User: I have a 65-residue minibinder for DNA polymerase III subunit epsilon from Alphaproteobacteria.

Target: MSEIVRVFLDTETTGLSTTQKDEHGFHRIVEIGCVKTVNGCVQDKFHCYVNPGRPVPARAQEVHGLTQSFLSQFQPFEKIYQSFVDFVKGHVLVIHNARFDMEFLNWELFQLQQEPLDNPVEDTLVLARKKFPGSPASLDALCRRFRIDLSQRSYHGALLDAQLLREVYQEMFKEQAVLNFSAQVSAEQIDRPRVVRAPRSFDISPKEAEDHETALLNLKK

Starting design: MREELARILSREEEEELERRIREAAERGELSEEDVALIFRHYIRNREYFRSNPVFRFLREWERRR

Here is the predicted structure of the unmutated complex.
């Protein structure tokens, strides 16, 4: 029996883009939440708040509820990144809309002279769109589809959302297993996503191609 | 360079872009926004990021700040 280790990961940030500064500089990560599973069973969790060293815009605070005052008591990314990298090293990352979080994580690592993450990545937004064509595929929509309780969620919290993502992931493949009940469905007979290398998971989507087309460069020849 | 970063490039175009990035980095002509855009381009489009010479140029720029 092969061992399958997955890390369900979510981040919160000060903004939506790694490449567009506001009046306070580049946007930064403010929270990281991870749930590690071995063969589908929760084994460990990683959770930290990150001092971004900059103000938190009101729009970001409306999403995650984290203020500059609250975050100022925690360590900056440069003090916690090694613990995070060690926690995820060698494991498949499961992330909803993975390009977003991976770009933020890798941009933070680059600014510290560290190598980008090379973990295989499974993007649950992509997987959900393939499994349920034409249906809403947000984390909230998938939670409602699988009747996963959202009553405790006033704000987007990275650890809570990583936990919800794990539950959604389990239901997505459990639903397929139930449909195949009459077969020998002792285990991993359901179509699970292949592990995809992180660079290939970042191939350009139409939305991200538009971001590139609208970007302006100040570089001279 | 920003326009090139916004589209898919041929291998020849990528090689020329890498040369221009190196030269701009050596001359201290990259802005922080330029570096962020270059980094995102290569992270999105490269399968072999550890040995990519662009990251060495960008790291050198970062040290000079």
């Amino acid at each position: 029996m092969s061992e399958i280790v997955r890390v369900f990961l979510d981040t919160e940030t000060t903004g939506l883009s790694t490449t567009q500064k506001d009046e306070h500089g580049f946007h930064r990560i403010v929270e990281i939440g991870c749930v590690k599973t071995v063969n589908g069973c929760v084994q460990d969790k990683f959770h930290c708040y990150v001092n971004p060293g900059r103000p938190v815009p009101a729009r970001a605070q409306e999403v995650h509820g984290l203020t500059q005052s609250f975050l100022s008591q925690f360590q900056p990314f440069e003090k916690i990144y090694q613990s995070f990298v060690d926690f995820v090293k060698g494991h498949v990352l499961v992330i909803h809309n993975a390009r977003f979080d991976m770009e933020f994580l890798n941009w933070e690592l680059f600014q510290l002279q560290q190598e980008p993450l090379d973990n295989p990545v499974e993007d649950t937004l992509v997987l959900a769109r393939k499994k349920f064509p034409g249906s809403p595929a947000s984390l909230d929509a998938l939670c409602r589809r699988f009747r996963i309780d959202l009553s405790q969620r006033s704000y987007h919290g990275a650890l809570l959302d990583a936990q919800l993502l794990r539950e959604v992931y389990q239901e997505m493949f459990k639903e397929q297993a139930v449909l195949n009940f009459s077969a020998q469905v002792s285990a991993e007979q359901i179509d699970r996503p292949r592990v995809v290398r992180a660079p290939r998971s970042f191939d350009i989507s139409p939305k991200e191609a538009e971001d590139h087309e609208t970007a302006l460069l100040n570089l001279k020849k | 360079m920003r326009e090139e970063l916004a589209r898919i490039l041929s291998r020849e175009e990528e090689e020329e872009l890498e040369r221009r990035i190196r030269e701009a980095a050596e001359r201290g002509e990259l802005s922080e926004e330029d570096v962020a855009l270059i980094f995102r381009h290569y992270i999105r489009n490269r399968e072999y990021f550890r040995s990519n010479p662009v990251f060495r140029f960008l790291r050198e720029w970062e040290r000079r700040r």

How does it sit?

Advisor: Every structure and every change in binding here is a prediction, not a measurement. The binder's second helix provides most of the interface. Its Val35, Ala36 and Phe39 cover a target patch around Trp107 and Phe110, and Leu58 and Arg59 from the third helix also meet that phenylalanine. Around this core, binder Glu32 and Glu33 form salt bridges with target Lys21, binder Arg44 with target Glu103, binder Arg50 with target Asp118, and binder Arg59 with target Glu115.

User: Binder Arg63, in the third helix, grazes target Gln113. Does the Arg63→Gln variant retain less affinity than the starting design?

Advisor: Yes, it is predicted to retain less, and it has no reliable placement on the target. Losing such a faint contact hardly explains that. The starting design remains the incumbent, the best so far.

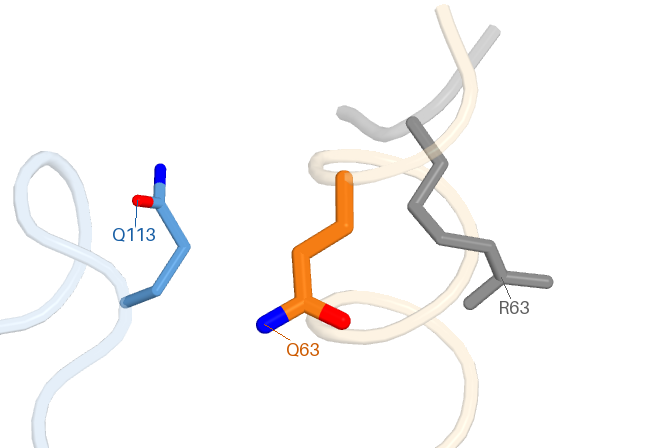
Arg63→Gln beside target Gln113, with the old side chain gray, the new one orange and target residues blue. In every panel, a dashed line is a polar contact in that particular model; some don't hold up in repeat predictions, and the text doesn't count them.

User: Binder Met1 has no stable contact, while Glu33 and Arg50 pair with target Lys21 and Asp118. Do Met1→Val, Glu33→Asp and Arg50→Asp together make the binder less effective?

Advisor: Yes, far less effective in the prediction, with no dependable pose. Binder Asp50 could repel target Asp118, and the shorter Asp33 may struggle to reach its lysine, but no one swap can be singled out.

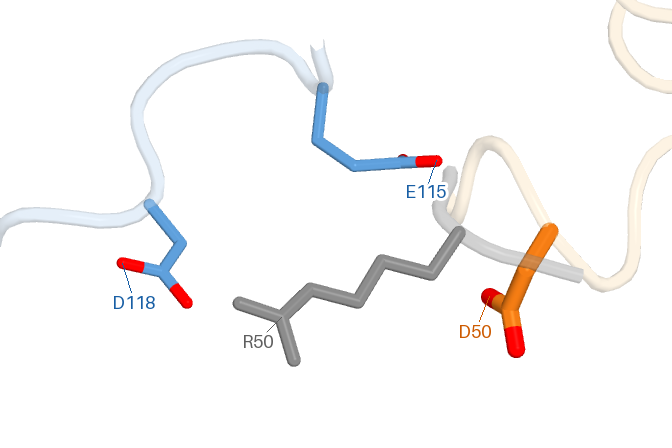
Arg50→Asp, overlaid on the earlier pose, with target Glu115 and Asp118.

User: Binder Glu62, in the third helix, only brushes target Gln111 and Gln113. In what direction, if any, would Glu62→Leu move binding?

Advisor: Upward, as computed. Leucine settles against both glutamines and reaches target Phe110. A nonpolar side chain probably suits the edge of this aromatic patch better than a carboxylate, which is costly to shield from water. This variant becomes the incumbent.

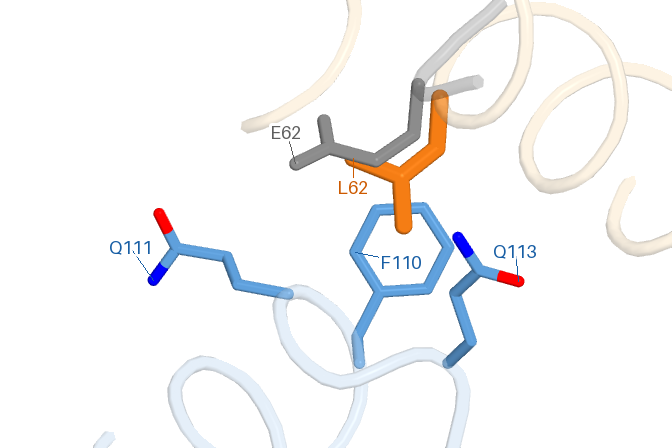
Glu62→Leu with target Phe110, Gln111 and Gln113.

User: Binder Leu37, in the second helix, rests on target Thr19. Is binding gained or reduced with Leu37→Tyr?

Advisor: Predicted binding is sharply reduced, so the incumbent stays. Tyrosine still meets the threonine, but the binder moves, and target Gln113 trades its contact with binder Leu62 for one with Arg59. The loss may come from that repositioning more than from the ring itself.

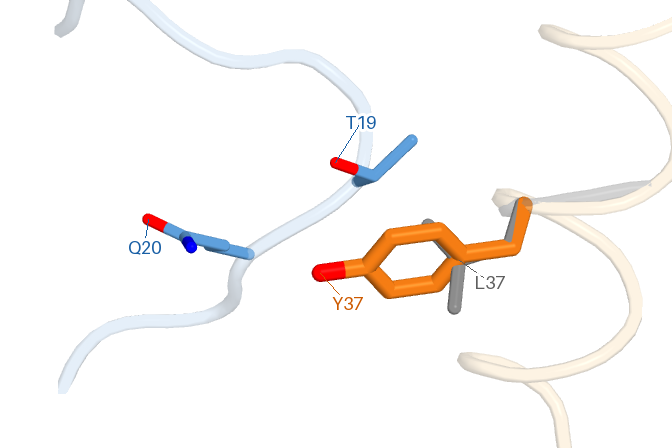
Leu37→Tyr with target Thr19 and Gln20.

User: Binder Phe39 lies against target Asn106, Trp107 and Phe110. Could Phe39→Leu boost affinity?

Advisor: No, it is predicted to reduce binding, and the swap is dropped. Leucine keeps the aromatic neighbors but misses target Asn106. In the shifted pose, binder Arg46 hydrogen-bonds to the backbone of target Asn119, while binder Arg44 fits less closely against target Glu103. Leucine seems to fill this site less well than a broad ring.

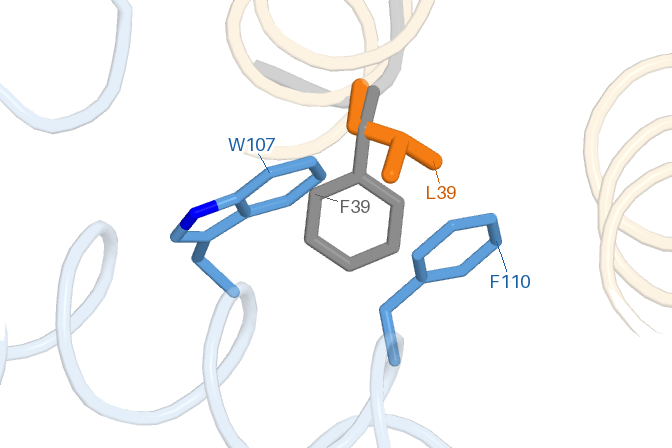
Phe39→Leu, with the old binder overlaid on the new pose, beside target Trp107 and Phe110.

User: At that same aromatic contact, does the Phe39→Gln variant retain less affinity than the incumbent?

Advisor: Yes, far less is predicted, and no convincing pose emerges. Glutamine gives up both the ring and the nonpolar character that leucine preserved, which suggests the site needs a hydrophobic partner.

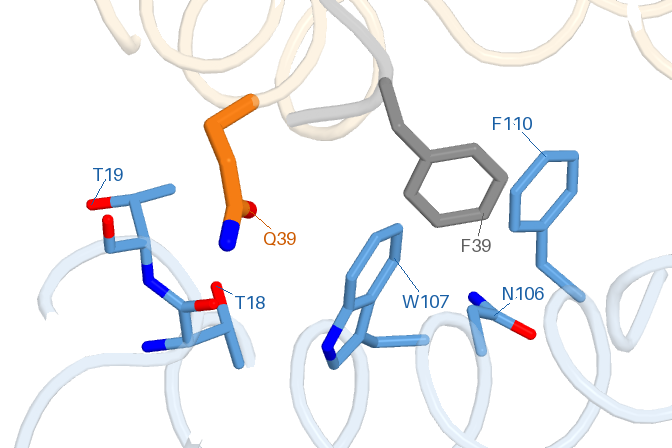
Phe39→Gln, overlaid on the earlier pose, with target Thr18, Thr19, Asn106, Trp107 and Phe110.

User: Binder Val35 shares target Trp107 and Phe110 with Phe39, and binder Arg44 pairs with target Glu103 close to the like-charged Arg99. Do Val35→Met, Phe39→Val and Arg44→Gln together render the binder less effective?

Advisor: Yes, much less effective as modelled. Binder Met35 only skims the aromatic pair, Val39 loses target Asn106, and Gln44 offers a hydrogen bond in place of the salt bridge. The binder also shifts, and its Arg40 loses a hydrogen bond to target Thr19. Shrinking Phe39 fits the other losses at that position, though the swaps cannot be separated. None is kept.

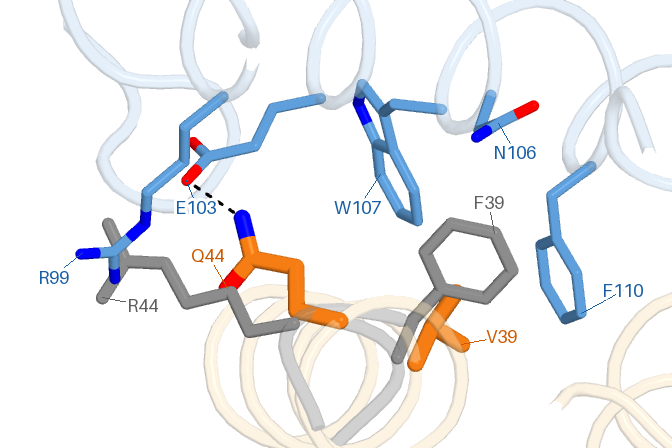
Arg44→Gln and Phe39→Val with target Arg99, Glu103, Asn106, Trp107 and Phe110.

User: Binder Ile43, one helical turn past Phe39, touches target Pro116. Which way, if any, would Ile43→Met move binding?

Advisor: Upward, in the prediction. Methionine keeps the proline and extends to target Asn106, although the pose adjusts and binder Arg44 sits less snugly on target Glu103. A longer, flexible nonpolar chain probably fits this gap better than branched isoleucine. The incumbent now carries Leu62 and Met43.

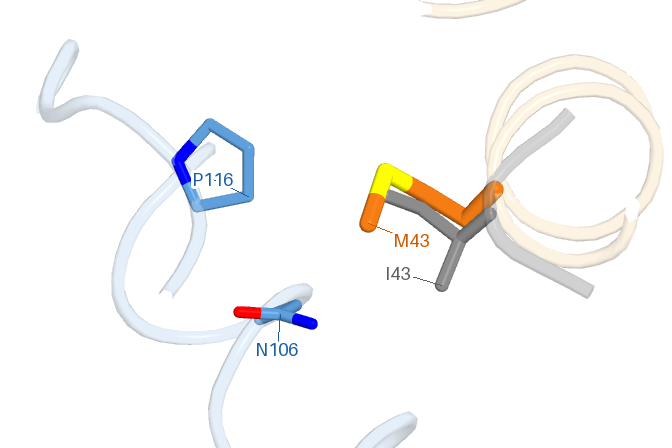
Ile43→Met with target Asn106 and Pro116.

User: Binder Arg46, late in the second helix, makes glancing contact with target Asp118. Is binding gained or reduced with Arg46→Leu?

Advisor: Greatly reduced, by the computation, so arginine stays. Leucine lies against target Pro116 and Asp118, but the binder shifts and its Phe49 leaves the proline. Putting a greasy group beside an aspartate, in place of a complementary charge, is plausibly a poor trade.

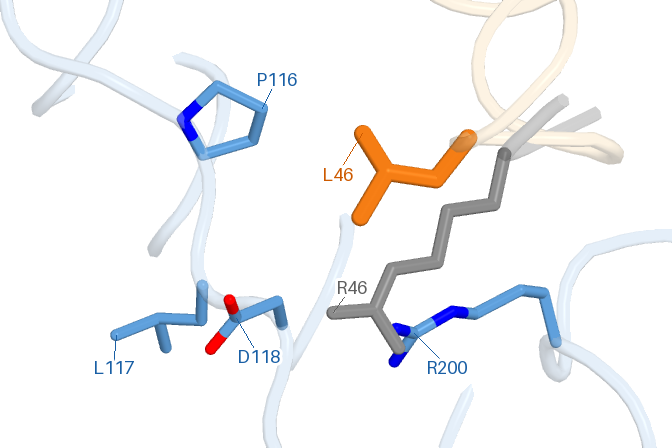
Arg46→Leu with target Pro116, Leu117, Asp118 and Arg200.

User: In the incumbent, binder Val35 leans on target Phe110. Could Val35→Tyr boost affinity?

Advisor: No, binding is expected to fall steeply. The pose changes, and tyrosine finds no lasting contact. There may be room for only a compact side chain here, which also fits methionine's weak contact earlier. Valine stays.

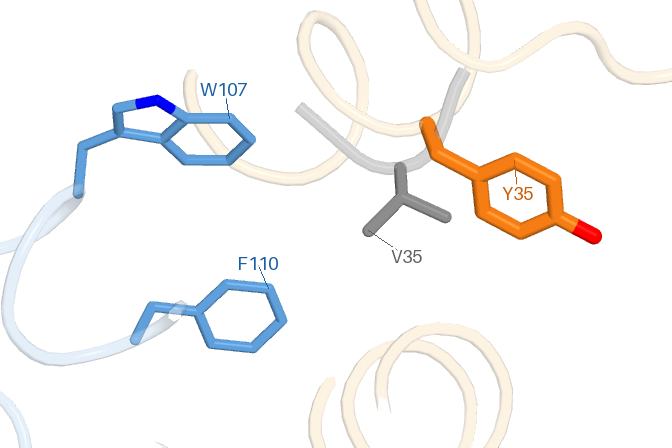
Val35→Tyr with target Trp107 and Phe110.

User: Binder His41, in the second helix, has no consistent target contact. Does the His41→Phe variant retain less affinity than the incumbent?

Advisor: Yes, it is predicted to retain less and is set aside. Phenylalanine makes no consistent contact either, but the binder moves. Its Glu33 gains target Phe26, while its Val35, Phe49 and Leu62 lose target Phe110, Pro116 and Gln111, respectively. The effect looks indirect.

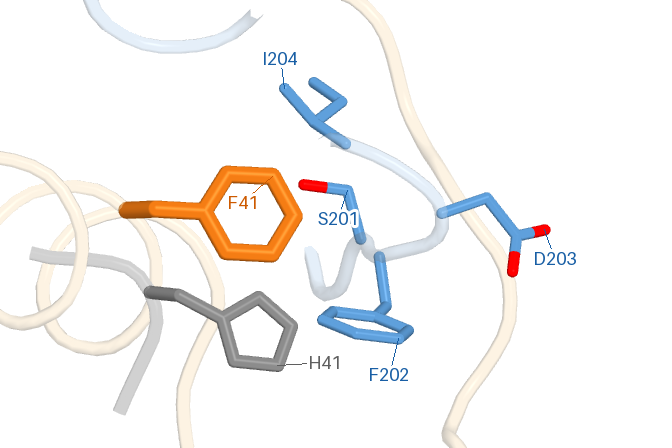
His41→Phe, with the old binder overlaid on the new pose, beside target Ser201, Phe202, Asp203 and Ile204.

User: Binder Glu33 forms a salt bridge with target Lys21. Does Glu33→Gln make the binder less effective?

Advisor: No, it is computed to be about equally effective, and the incumbent stands. In a shifted pose, glutamine just brushes target Lys21 and Phe26. This salt bridge seems dispensable, perhaps because binder Glu32 can also pair with the lysine.

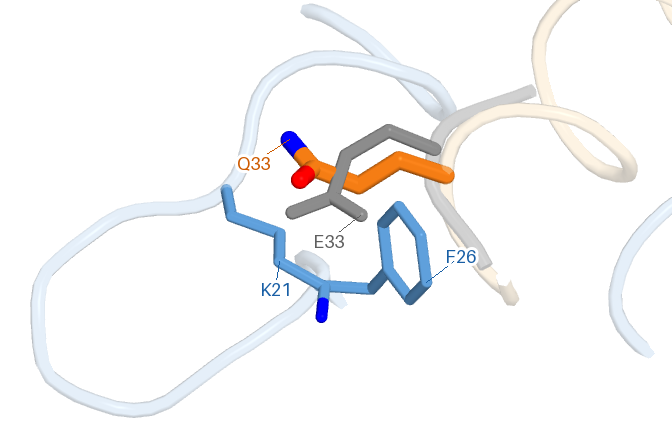
Glu33→Gln with target Lys21 and Phe26.

User: Binder Leu62 spans target Phe110, Gln111 and Gln113. In what direction, if any, would Leu62→Ala move binding?

Advisor: Downward, as modelled, so leucine stays. Alanine reaches only target Phe110, and as the binder shifts its Phe49 leaves target Pro116. Taken with the glutamate comparison, this suggests the position needs nonpolar bulk as well as the absence of charge.

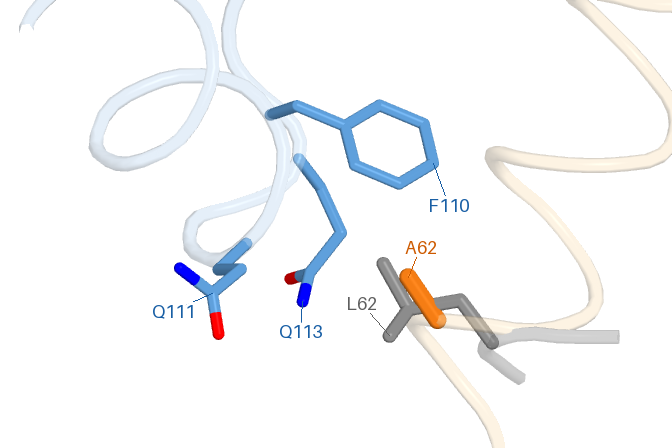
Leu62→Ala with target Phe110, Gln111 and Gln113.

User: Binder Ile38 and His41 in the second helix, and Pro53 in the third, all lack stable target contacts. Is binding gained or reduced with Ile38→Val, His41→Phe and Pro53→Leu together?

Advisor: Gained, according to the prediction, and all three enter the incumbent. Binder Val38 grazes target Leu216, while Phe41 and Leu53 hold no regular contact. The binder resettles, with its Glu33 meeting target Phe26 and its Phe55 replacing Phe49 on target Pro116. Replacing proline could alter the third helix, but no variant isolates that. Since His41→Phe alone lowered predicted binding, the gain apparently needs at least one of its companions.

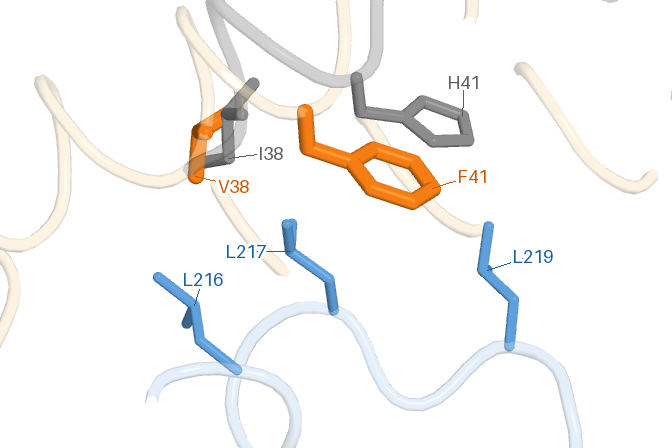
His41→Phe and Ile38→Val, with the old binder overlaid on the new pose, beside target Leu216, Leu217 and Leu219.

User: Binder Arg40 lies against target Thr19 and Glu103. Could Arg40→Tyr boost affinity?

Advisor: No, predicted binding drops a great deal, and the swap is not kept. Tyrosine retains both neighbors and adds a hydrogen bond to target His212, with the pose shifting. The new bond evidently does not compensate, perhaps because a flexible positive chain suits the nearby glutamate better than a rigid, neutral ring.

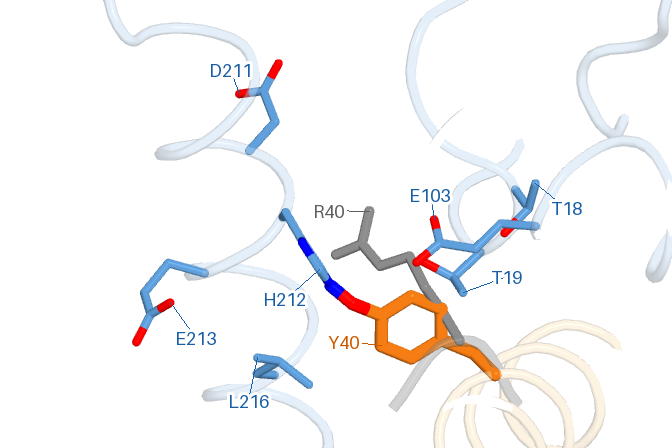
Arg40→Tyr with target Thr18, Thr19, Glu103, Asp211, His212, Glu213 and Leu216.

User: Binder Arg2, in the N-terminal loop, has no persistent target contact. Does the Arg2→Lys variant retain less affinity than the incumbent?

Advisor: No, predicted affinity is about the same. Lysine keeps the charge and likewise stays unengaged, so little change is understandable. The incumbent stands.

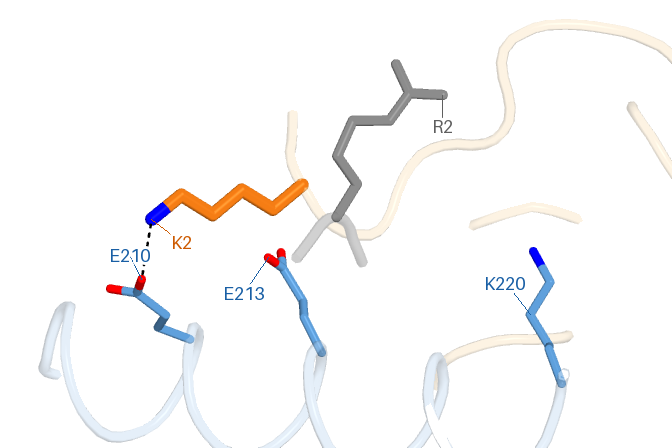
Arg2→Lys with target Glu210, Glu213 and Lys220.

User: Binder Leu37 still rests on target Thr19. Does Leu37→Arg render the binder less effective?

Advisor: No, about equally effective as computed, so leucine remains. Arginine also lies on the threonine, and a shift brings binder Glu33 against target Gln20. Arginine's hydrocarbon stem can probably stand in for leucine.

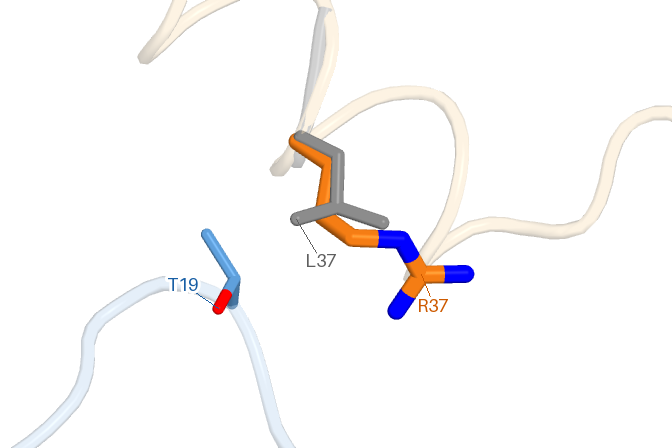
Leu37→Arg, with the old binder overlaid on the new pose, beside target Thr19.

User: Starting from the same leucine contact with target Thr19, which way, if any, would Leu37→Tyr move binding in the current incumbent?

Advisor: Predicted binding stays about level, and the incumbent is unchanged. Tyrosine only skims the threonine, and binder Glu33 again meets target Gln20 as the pose shifts. The same swap caused a large predicted loss earlier, so its effect appears to depend on the rest of the binder. The contacts do not show why.

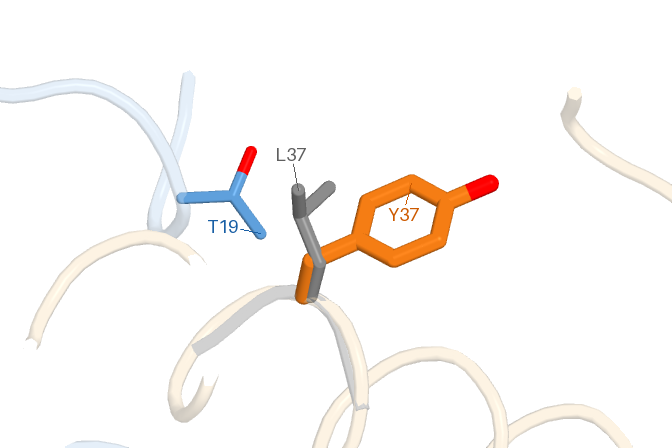
Leu37→Tyr, with the old binder overlaid on the new pose, beside target Thr19.

User: Which design is best overall?

Advisor: The one carrying Ile38→Val, His41→Phe, Ile43→Met, Pro53→Leu and Glu62→Leu. It is predicted to bind far better than the start, with a confidently modelled interface.

Final design: MREELARILSREEEEELERRIREAAERGELSEEDVALVFRFYMRNREYFRSNLVFRFLREWLRRR

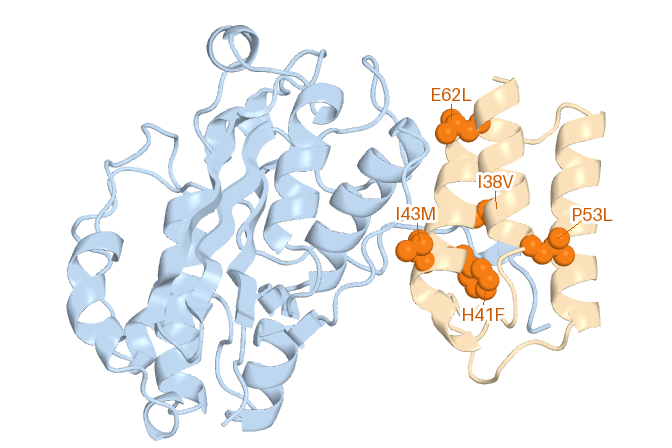
The final complex, with the target pale blue, the binder pale orange and side chains that differ from the start as orange spheres.

User: What does this target want from a binder?

Advisor: The predictions favor nonpolar coverage of target Trp107, Phe110 and Pro116. On the binder, that means an aromatic ring at 39, flexible methionine at 43 and leucine-sized bulk at 62. Binder Ala36, Phe55, Leu58 and Arg59 complete the surface, though they are untested by swaps. Val38, Phe41 and Leu53 are supported only as a set.

Around that core, the predictions favor keeping binder Arg40, Arg46 and Arg63. The final model also pairs binder Glu4 with target Arg99, binder Glu32 with target Lys21, binder Arg44 with target Glu103, and binder Arg59 with target Glu115. Binder position 33 tolerates glutamine, and position 37 accepts several side chains in the final setting.

They disfavor a smaller or polar residue at binder position 39, tyrosine at 35 or 40, leucine at 46, and glutamate or alanine at 62. An added contact is no assurance of better predicted binding, especially when it displaces a positive charge near one of the target's acidic residues.